# Recognizing a strand edge and its flanking surface on a DUF370 protein

An exposed β-strand edge beside a nonpolar surface poses a double problem: a binder must align its backbone for hydrogen bonding while fitting side chains against hydrophobic groups bordered by charges. The target here, a DUF370 domain-containing protein, offers such a site to a 94-residue minibinder.

Target sequence: MYIHLGRDYVLNDRDIIGIFNLETTTISPRGREFLNYAQKNGAVVSLSEELPQCYVLADAPVDTVYLSELSSAAMKRRAEQTIQ

Starting binder: DEVLKEFTSPFEAAAFLRKVLGDFIAMFYPSRPGTRMRAVKEDGSQKIVITFKSRSLAELVAYVLAAEGEEKLKEGKVVSIRVEGNRVVIEYRN

Co-folded model of the target and the binder:
Amino acid sequence: MYIHLGRDYVLNDRDIIGIFNLETTTISPRGREFLNYAQKNGAVVSLSEELPQCYVLADAPVDTVYLSELSSAAMKRRAEQTIQ
Amino acid sequence: DEVLKEFTSPFEAAAFLRKVLGDFIAMFYPSRPGTRMRAVKEDGSQKIVITFKSRSLAELVAYVLAAEGEEKLKEGKVVSIRVEGNRVVIEYRN
Repeated sequence: MYIHLGRDYVLNDRDIIGIFNLETTTISPRGREFLNYAQKNGAVVSLSEELPQCYVLADAPVDTVYLSELSSAAMKRRAEQTIQ
Repeated sequence: DEVLKEFTSPFEAAAFLRKVLGDFIAMFYPSRPGTRMRAVKEDGSQKIVITFKSRSLAELVAYVLAAEGEEKLKEGKVVSIRVEGNRVVIEYRN
């Protein structure tokens, strides 16, 4: 079962750890530290040039953070449509 | 130790995590290969225990949850978020 994240990125739901609201993460000091660490390790994929509203954490084949302009609610709806 | 609930639904897992840690969690997949999420009562304390296939995943998730759950930690509703082996252990109060 696959979830279309944006651009040409499609993930199997078994590879997705979770979907999180980015606004909360970018506000807190620990959230900023997490995103900086992921970016320095080349683990961040931006799905749009627009300001991101959520991120998807995945582990295939390496840990990757997908930044999306979709709200976390919109991304959750996409994931709900693929869950069996 | 007493298992209060084993989570198999992403919706139930996310709802439970939102109740404990905050509304930042839209979805969480508790039944991925090598993953298990349980609510337990251990040593008189309520805990969420999430097992991953590796310690590095546990550390990554613990970091995310601690960053996003900072308010609940400051309020004392979440006592601690720790990594034990390949598990994330969240101790919380109602």

All structures and effects on binding are computed from a model of the interface, not measured.

At the start, binder strand residues A26, M27 and Y29 pair with the backbone of target I17 and I19. The binder's second helix covers target F20, F34 and L57, while its first helix meets target E80 and I83.

## The paired strand and its neighbors

The binder substitution Y29R leaves predicted affinity about the same. Tyrosine lies against target I16 and I83; arginine gives up that packing, keeps the strand pairing and hydrogen-bonds to the backbone of target D13. The polar gain may offset the nonpolar loss. The starting design remains the best design so far.

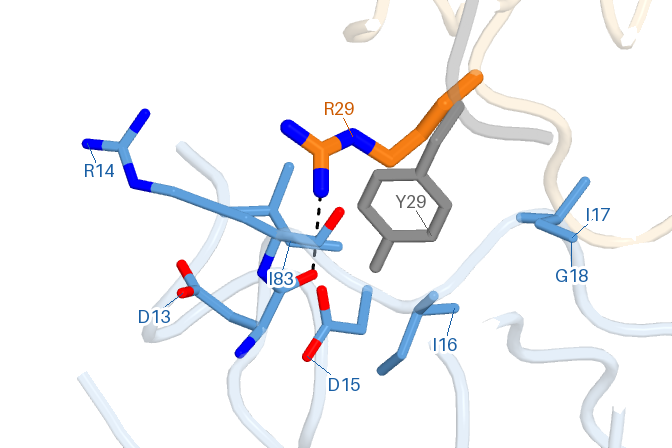
Y29R near target D13, I16, I17 and I83, with the old side chain gray, the new one orange and target residues blue. Dashes in these pictures mark polar contacts in a single prediction; a bond that most other predictions lack is treated as absent in the text.

F28E, one position earlier, makes a far poorer predicted binder. Phenylalanine only grazes target I17 and G18, yet the mutant cannot be placed reliably on the target. A charge may be costly in these nonpolar surroundings, or the ring may support the binder's own fold.

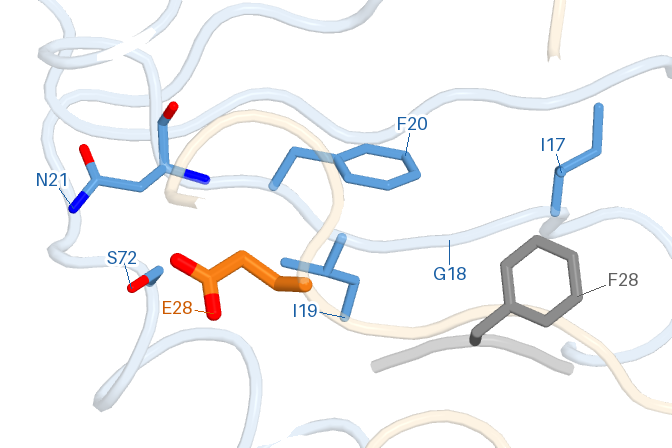
F28E laid onto the earlier design's pose, near target I17, G18 and F20.

Combining F11Y in the first helix with F28L in the strand lowers predicted affinity. Tyrosine adds a hydrogen bond to target E80 and trades contact with target I83 for K76. Leucine brushes target I17, G18 and F20. Either substitution could be responsible.

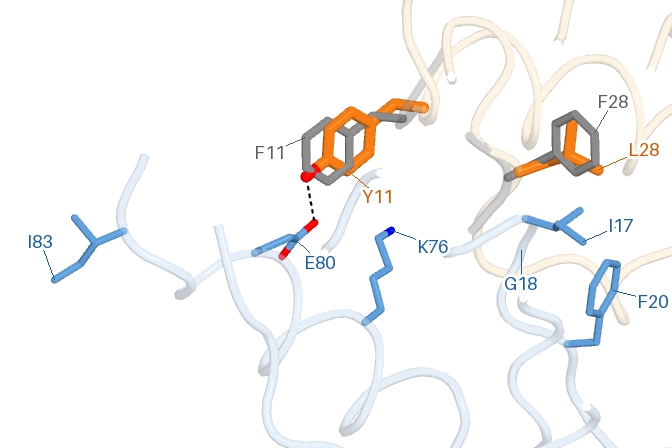
F11Y and F28L with target I17, F20, K76, E80 and I83.

F28M alone comes out behind in the prediction. Methionine makes the same light contacts as leucine, and binder E68 loses its hydrogen bond to target Y55. Since methionine is uncharged, the position seems to need more than hydrophobicity, perhaps the shape of a rigid ring.

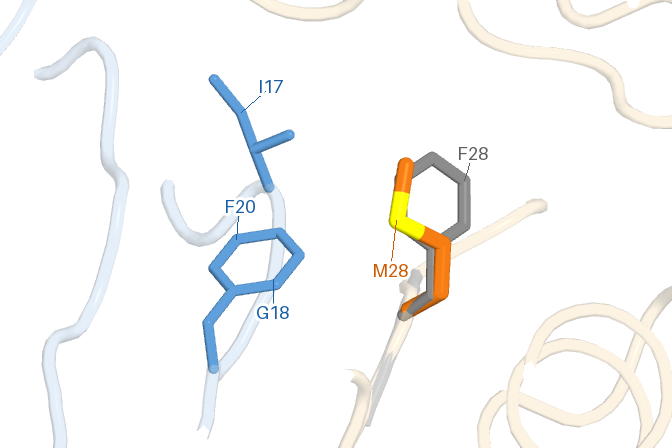
F28M beside target I17, G18 and F20.

The mutant with P10M in the first helix and V61L in the second ranks level with the start. Leucine reaches target F20 and L57, but methionine lacks proline's contact with target I83. The two effects may cancel.

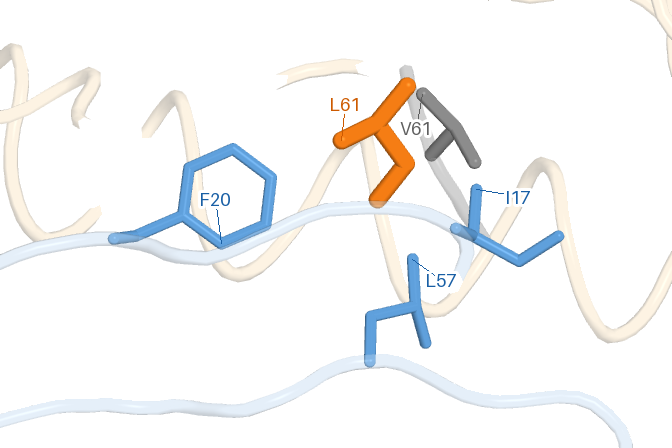
V61L among target I17, F20 and L57.

F28V together with E70R, in the second helix, ranks far worse. The original glutamate only skims target S28 and P29, and the mutant has no dependable pose to inspect. Loss of the F28 ring would fit the other results at that position, although E70R may contribute.

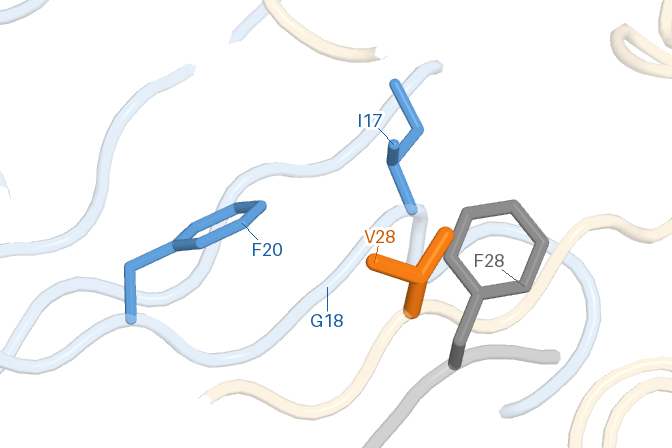
F28V near target I17, G18 and F20.

## The helices and the charged rim

R18M in the first helix, with L57F in the second, gives a poorer predicted binder. Methionine removes a positive charge near target K76 but finds no lasting contact. Phenylalanine keeps leucine's contact with target D59 and adds I17 and D63. These contacts do not readily explain the decline.

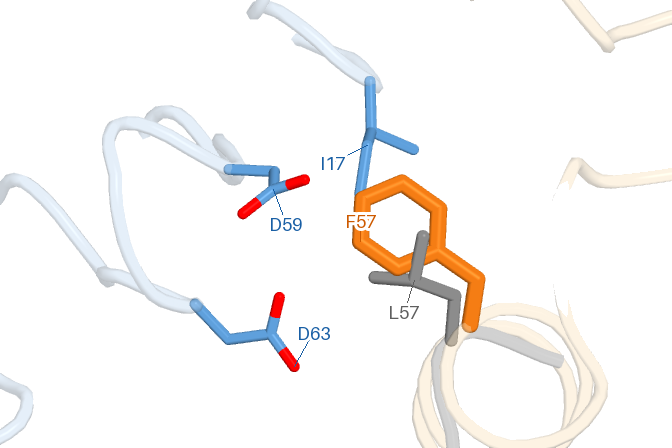
Binder L57F with target I17, D59 and D63.

Predicted affinity is essentially unchanged by Y63D in the second helix. Tyrosine rests on target F34, which the short aspartate hardly reaches, so this aromatic contact appears dispensable.

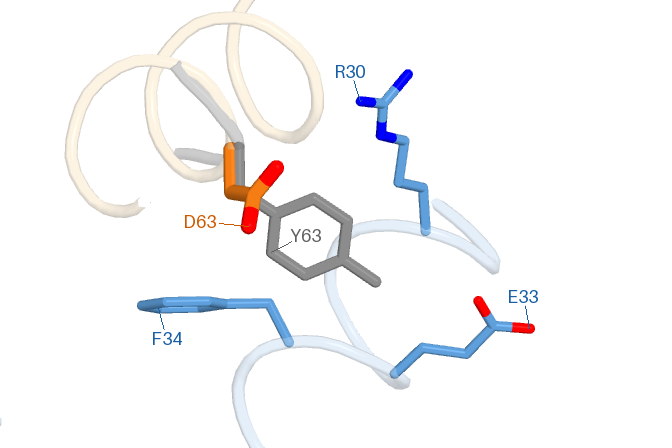
Y63D near target R30, E33 and F34.

The loop substitution K53D, paired with A67S in the second helix, also ranks about even. A salt bridge to target D59 becomes a meeting of like charges, and serine loses alanine's contact with target R30. Water may screen the charges enough that their sign matters little.

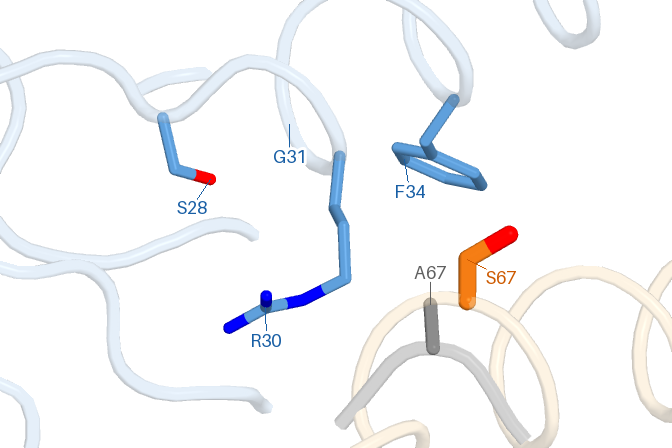
A67S near target S28, R30, G31 and F34.

## The strand and the loop leading into it

Y29L comes out behind in the prediction. Leucine preserves both the backbone bond to target I17 and the packing against I16 and I83, although binder F11 loses touch with target I83. The tolerated Y29R mutant loses that contact too, so the contacts leave the difference unexplained.

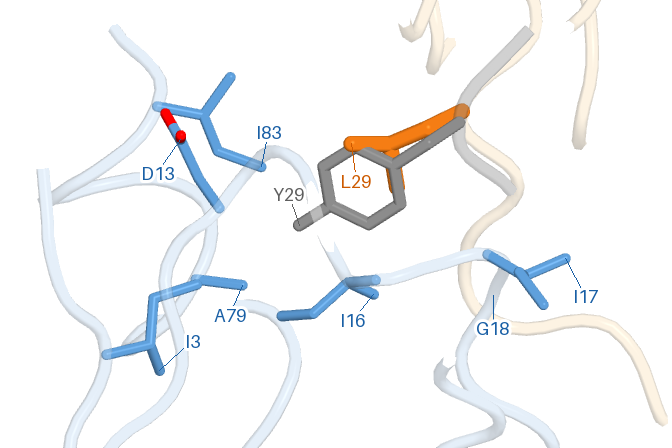
Y29L among target I16, I17, A79 and I83.

A26E makes no appreciable difference to the prediction. Like alanine, glutamate pairs with the backbone of target I19 and lies against I19 and S72. Its charge forms no salt bridge, and the start is still the best design so far.

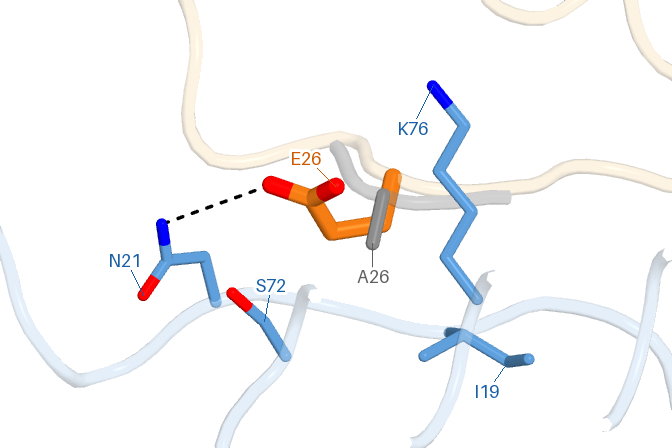
A26E near target I19, N21, S72 and K76.

F24N, in the loop before the strand, is a better predicted binder. Phenylalanine leans on target F20; asparagine instead contacts target N21, adding a hydrogen bond to the existing backbone one. Binder E68 now lies against target F20. A small amide may suit the polar N21 better than a ring does. F24N is carried forward.

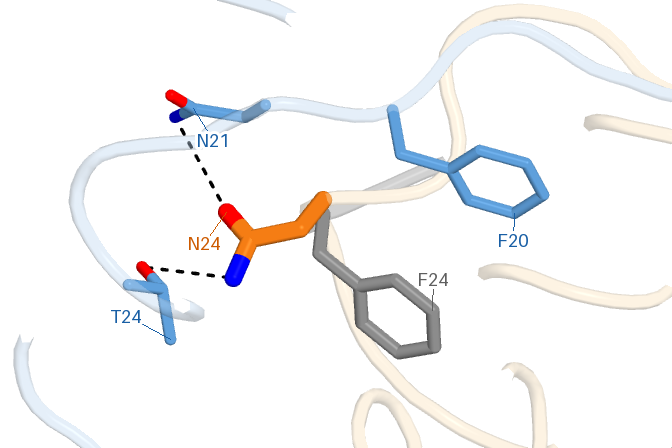
F24N beside target F20, N21 and T24.

## The second helix and the ends of the strand

E70W, added to the F24N design, ranks about the same and is not kept. In this background the glutamate hydrogen-bonds to target S28 and the backbone of R30. Tryptophan replaces those bonds with packing against target R30, apparently an even exchange.

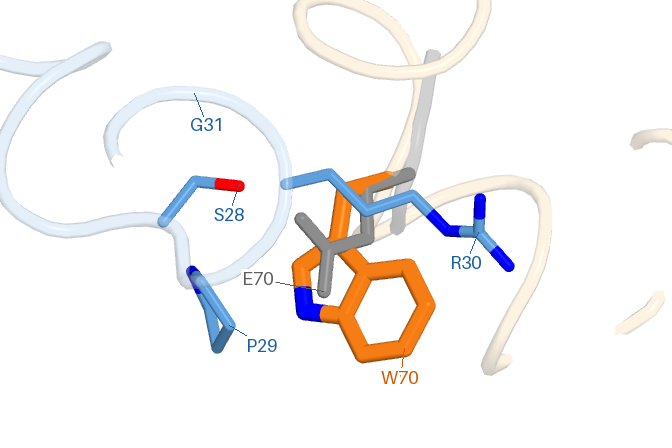
E70W near target S28, P29 and R30.

Predicted affinity is higher with A26V in the strand and V64S in the second helix. Valine, whose branched shape suits strands, keeps the pairing with target I19 and extends its packing to F20, N21 and K76. At binder position 64, serine gives up packing against target F20, Y55 and L57, stays against F34 and hydrogen-bonds to Y55. Fuller strand packing, the new bond or both may account for the gain. Both substitutions are retained.

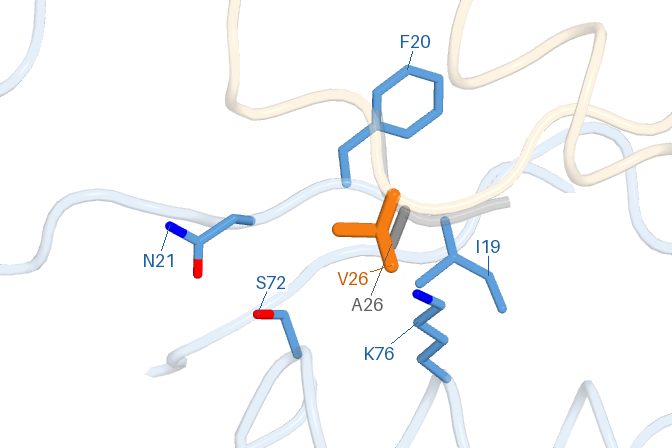
A26V among target I19, F20, N21 and K76.

F11L in the first helix, with R32S in the loop after the strand, comes out ahead in the prediction. Leucine keeps phenylalanine's contacts with target E80 and I83. Serine retains arginine's hydrogen bond to the backbone of target I16 but not that to D13, and binder P33 takes over the contact with target R14. Removing a positive charge beside R14 may help, though neither substitution is tested alone. This mutant becomes the best design so far.

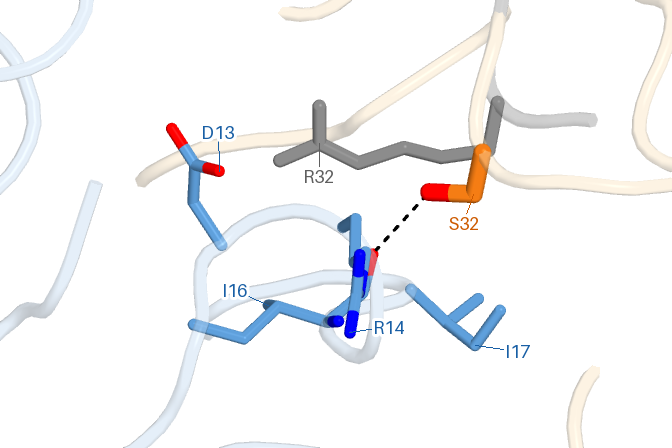
R32S near target D13, R14, I16 and I17.

The reversion N24F, combined with L60K in the second helix, ranks worse. Phenylalanine returns to target F20 at the expense of packing against N21. Lysine gains a salt bridge to target D63 and a hydrogen bond to the backbone of N41, but loses leucine's contacts with target F34 and Y37. The reversion undoes an earlier gain and could suffice, so the effect of lysine remains uncertain.

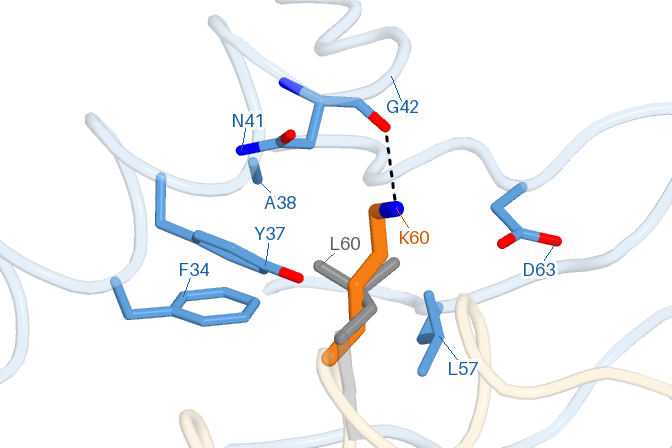
L60K among target F34, Y37, A38, N41 and D63.

Y63R is level with the best design so far in the prediction and is not adopted. Arginine still lies against target F34 and Y37, but loses tyrosine's contact with E33 and forms no salt bridge. Together with Y63D, this suggests a position tolerant of either charge.

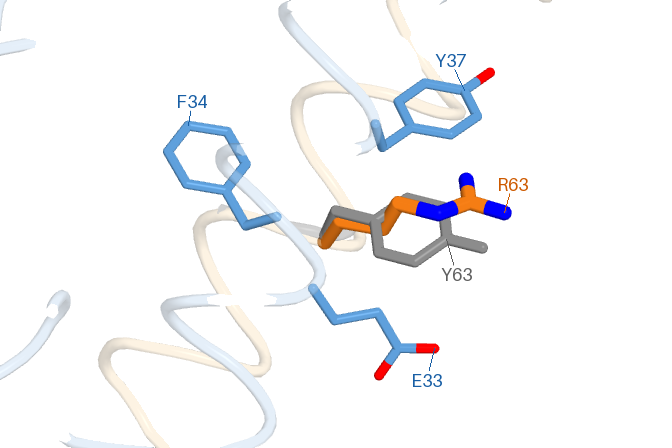
Y63R beside target E33, F34 and Y37.

## The interface as a whole

The best design overall carries F11L, F24N, A26V, R32S and V64S. It is a far better predicted binder than the start, and its interface is modelled with confidence.

Final sequence: DEVLKEFTSPLEAAAFLRKVLGDNIVMFYPSSPGTRMRAVKEDGSQKIVITFKSRSLAELVAYSLAAEGEEKLKEGKVVSIRVEGNRVVIEYRN

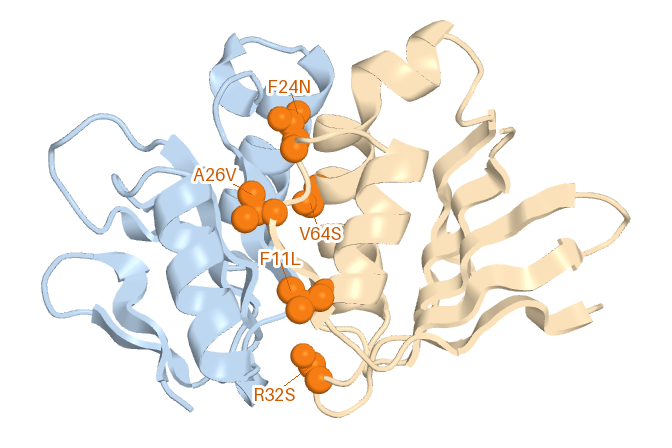
The final complex, with the target pale blue, the binder pale orange and the side chains that differ from the start as orange spheres.

The predictions favor a binder whose residues 24 to 29 pair with the backbone of target I17, I19 and N21. Along this stretch they prefer asparagine at 24 and phenylalanine at 28, with tyrosine or arginine at 29. Valine at 26 with serine at 64, and leucine at 11 with serine at 32, are favored as pairs. In the best model, binder L60, V61 and L65 cover the nonpolar surface around target F20, F34 and L57, while binder S64 and E68 supply hydrogen bonds to target Y55.

Binder positions 53, 63 and 67 appear permissive, and salt bridges to the target's acidic rim show no clear predicted benefit. The predictions argue against leucine at 29, a return to phenylalanine at 24 and, above all, replacing F28: every mutant lacking that ring ranks worse, however modest its contact with the target looks.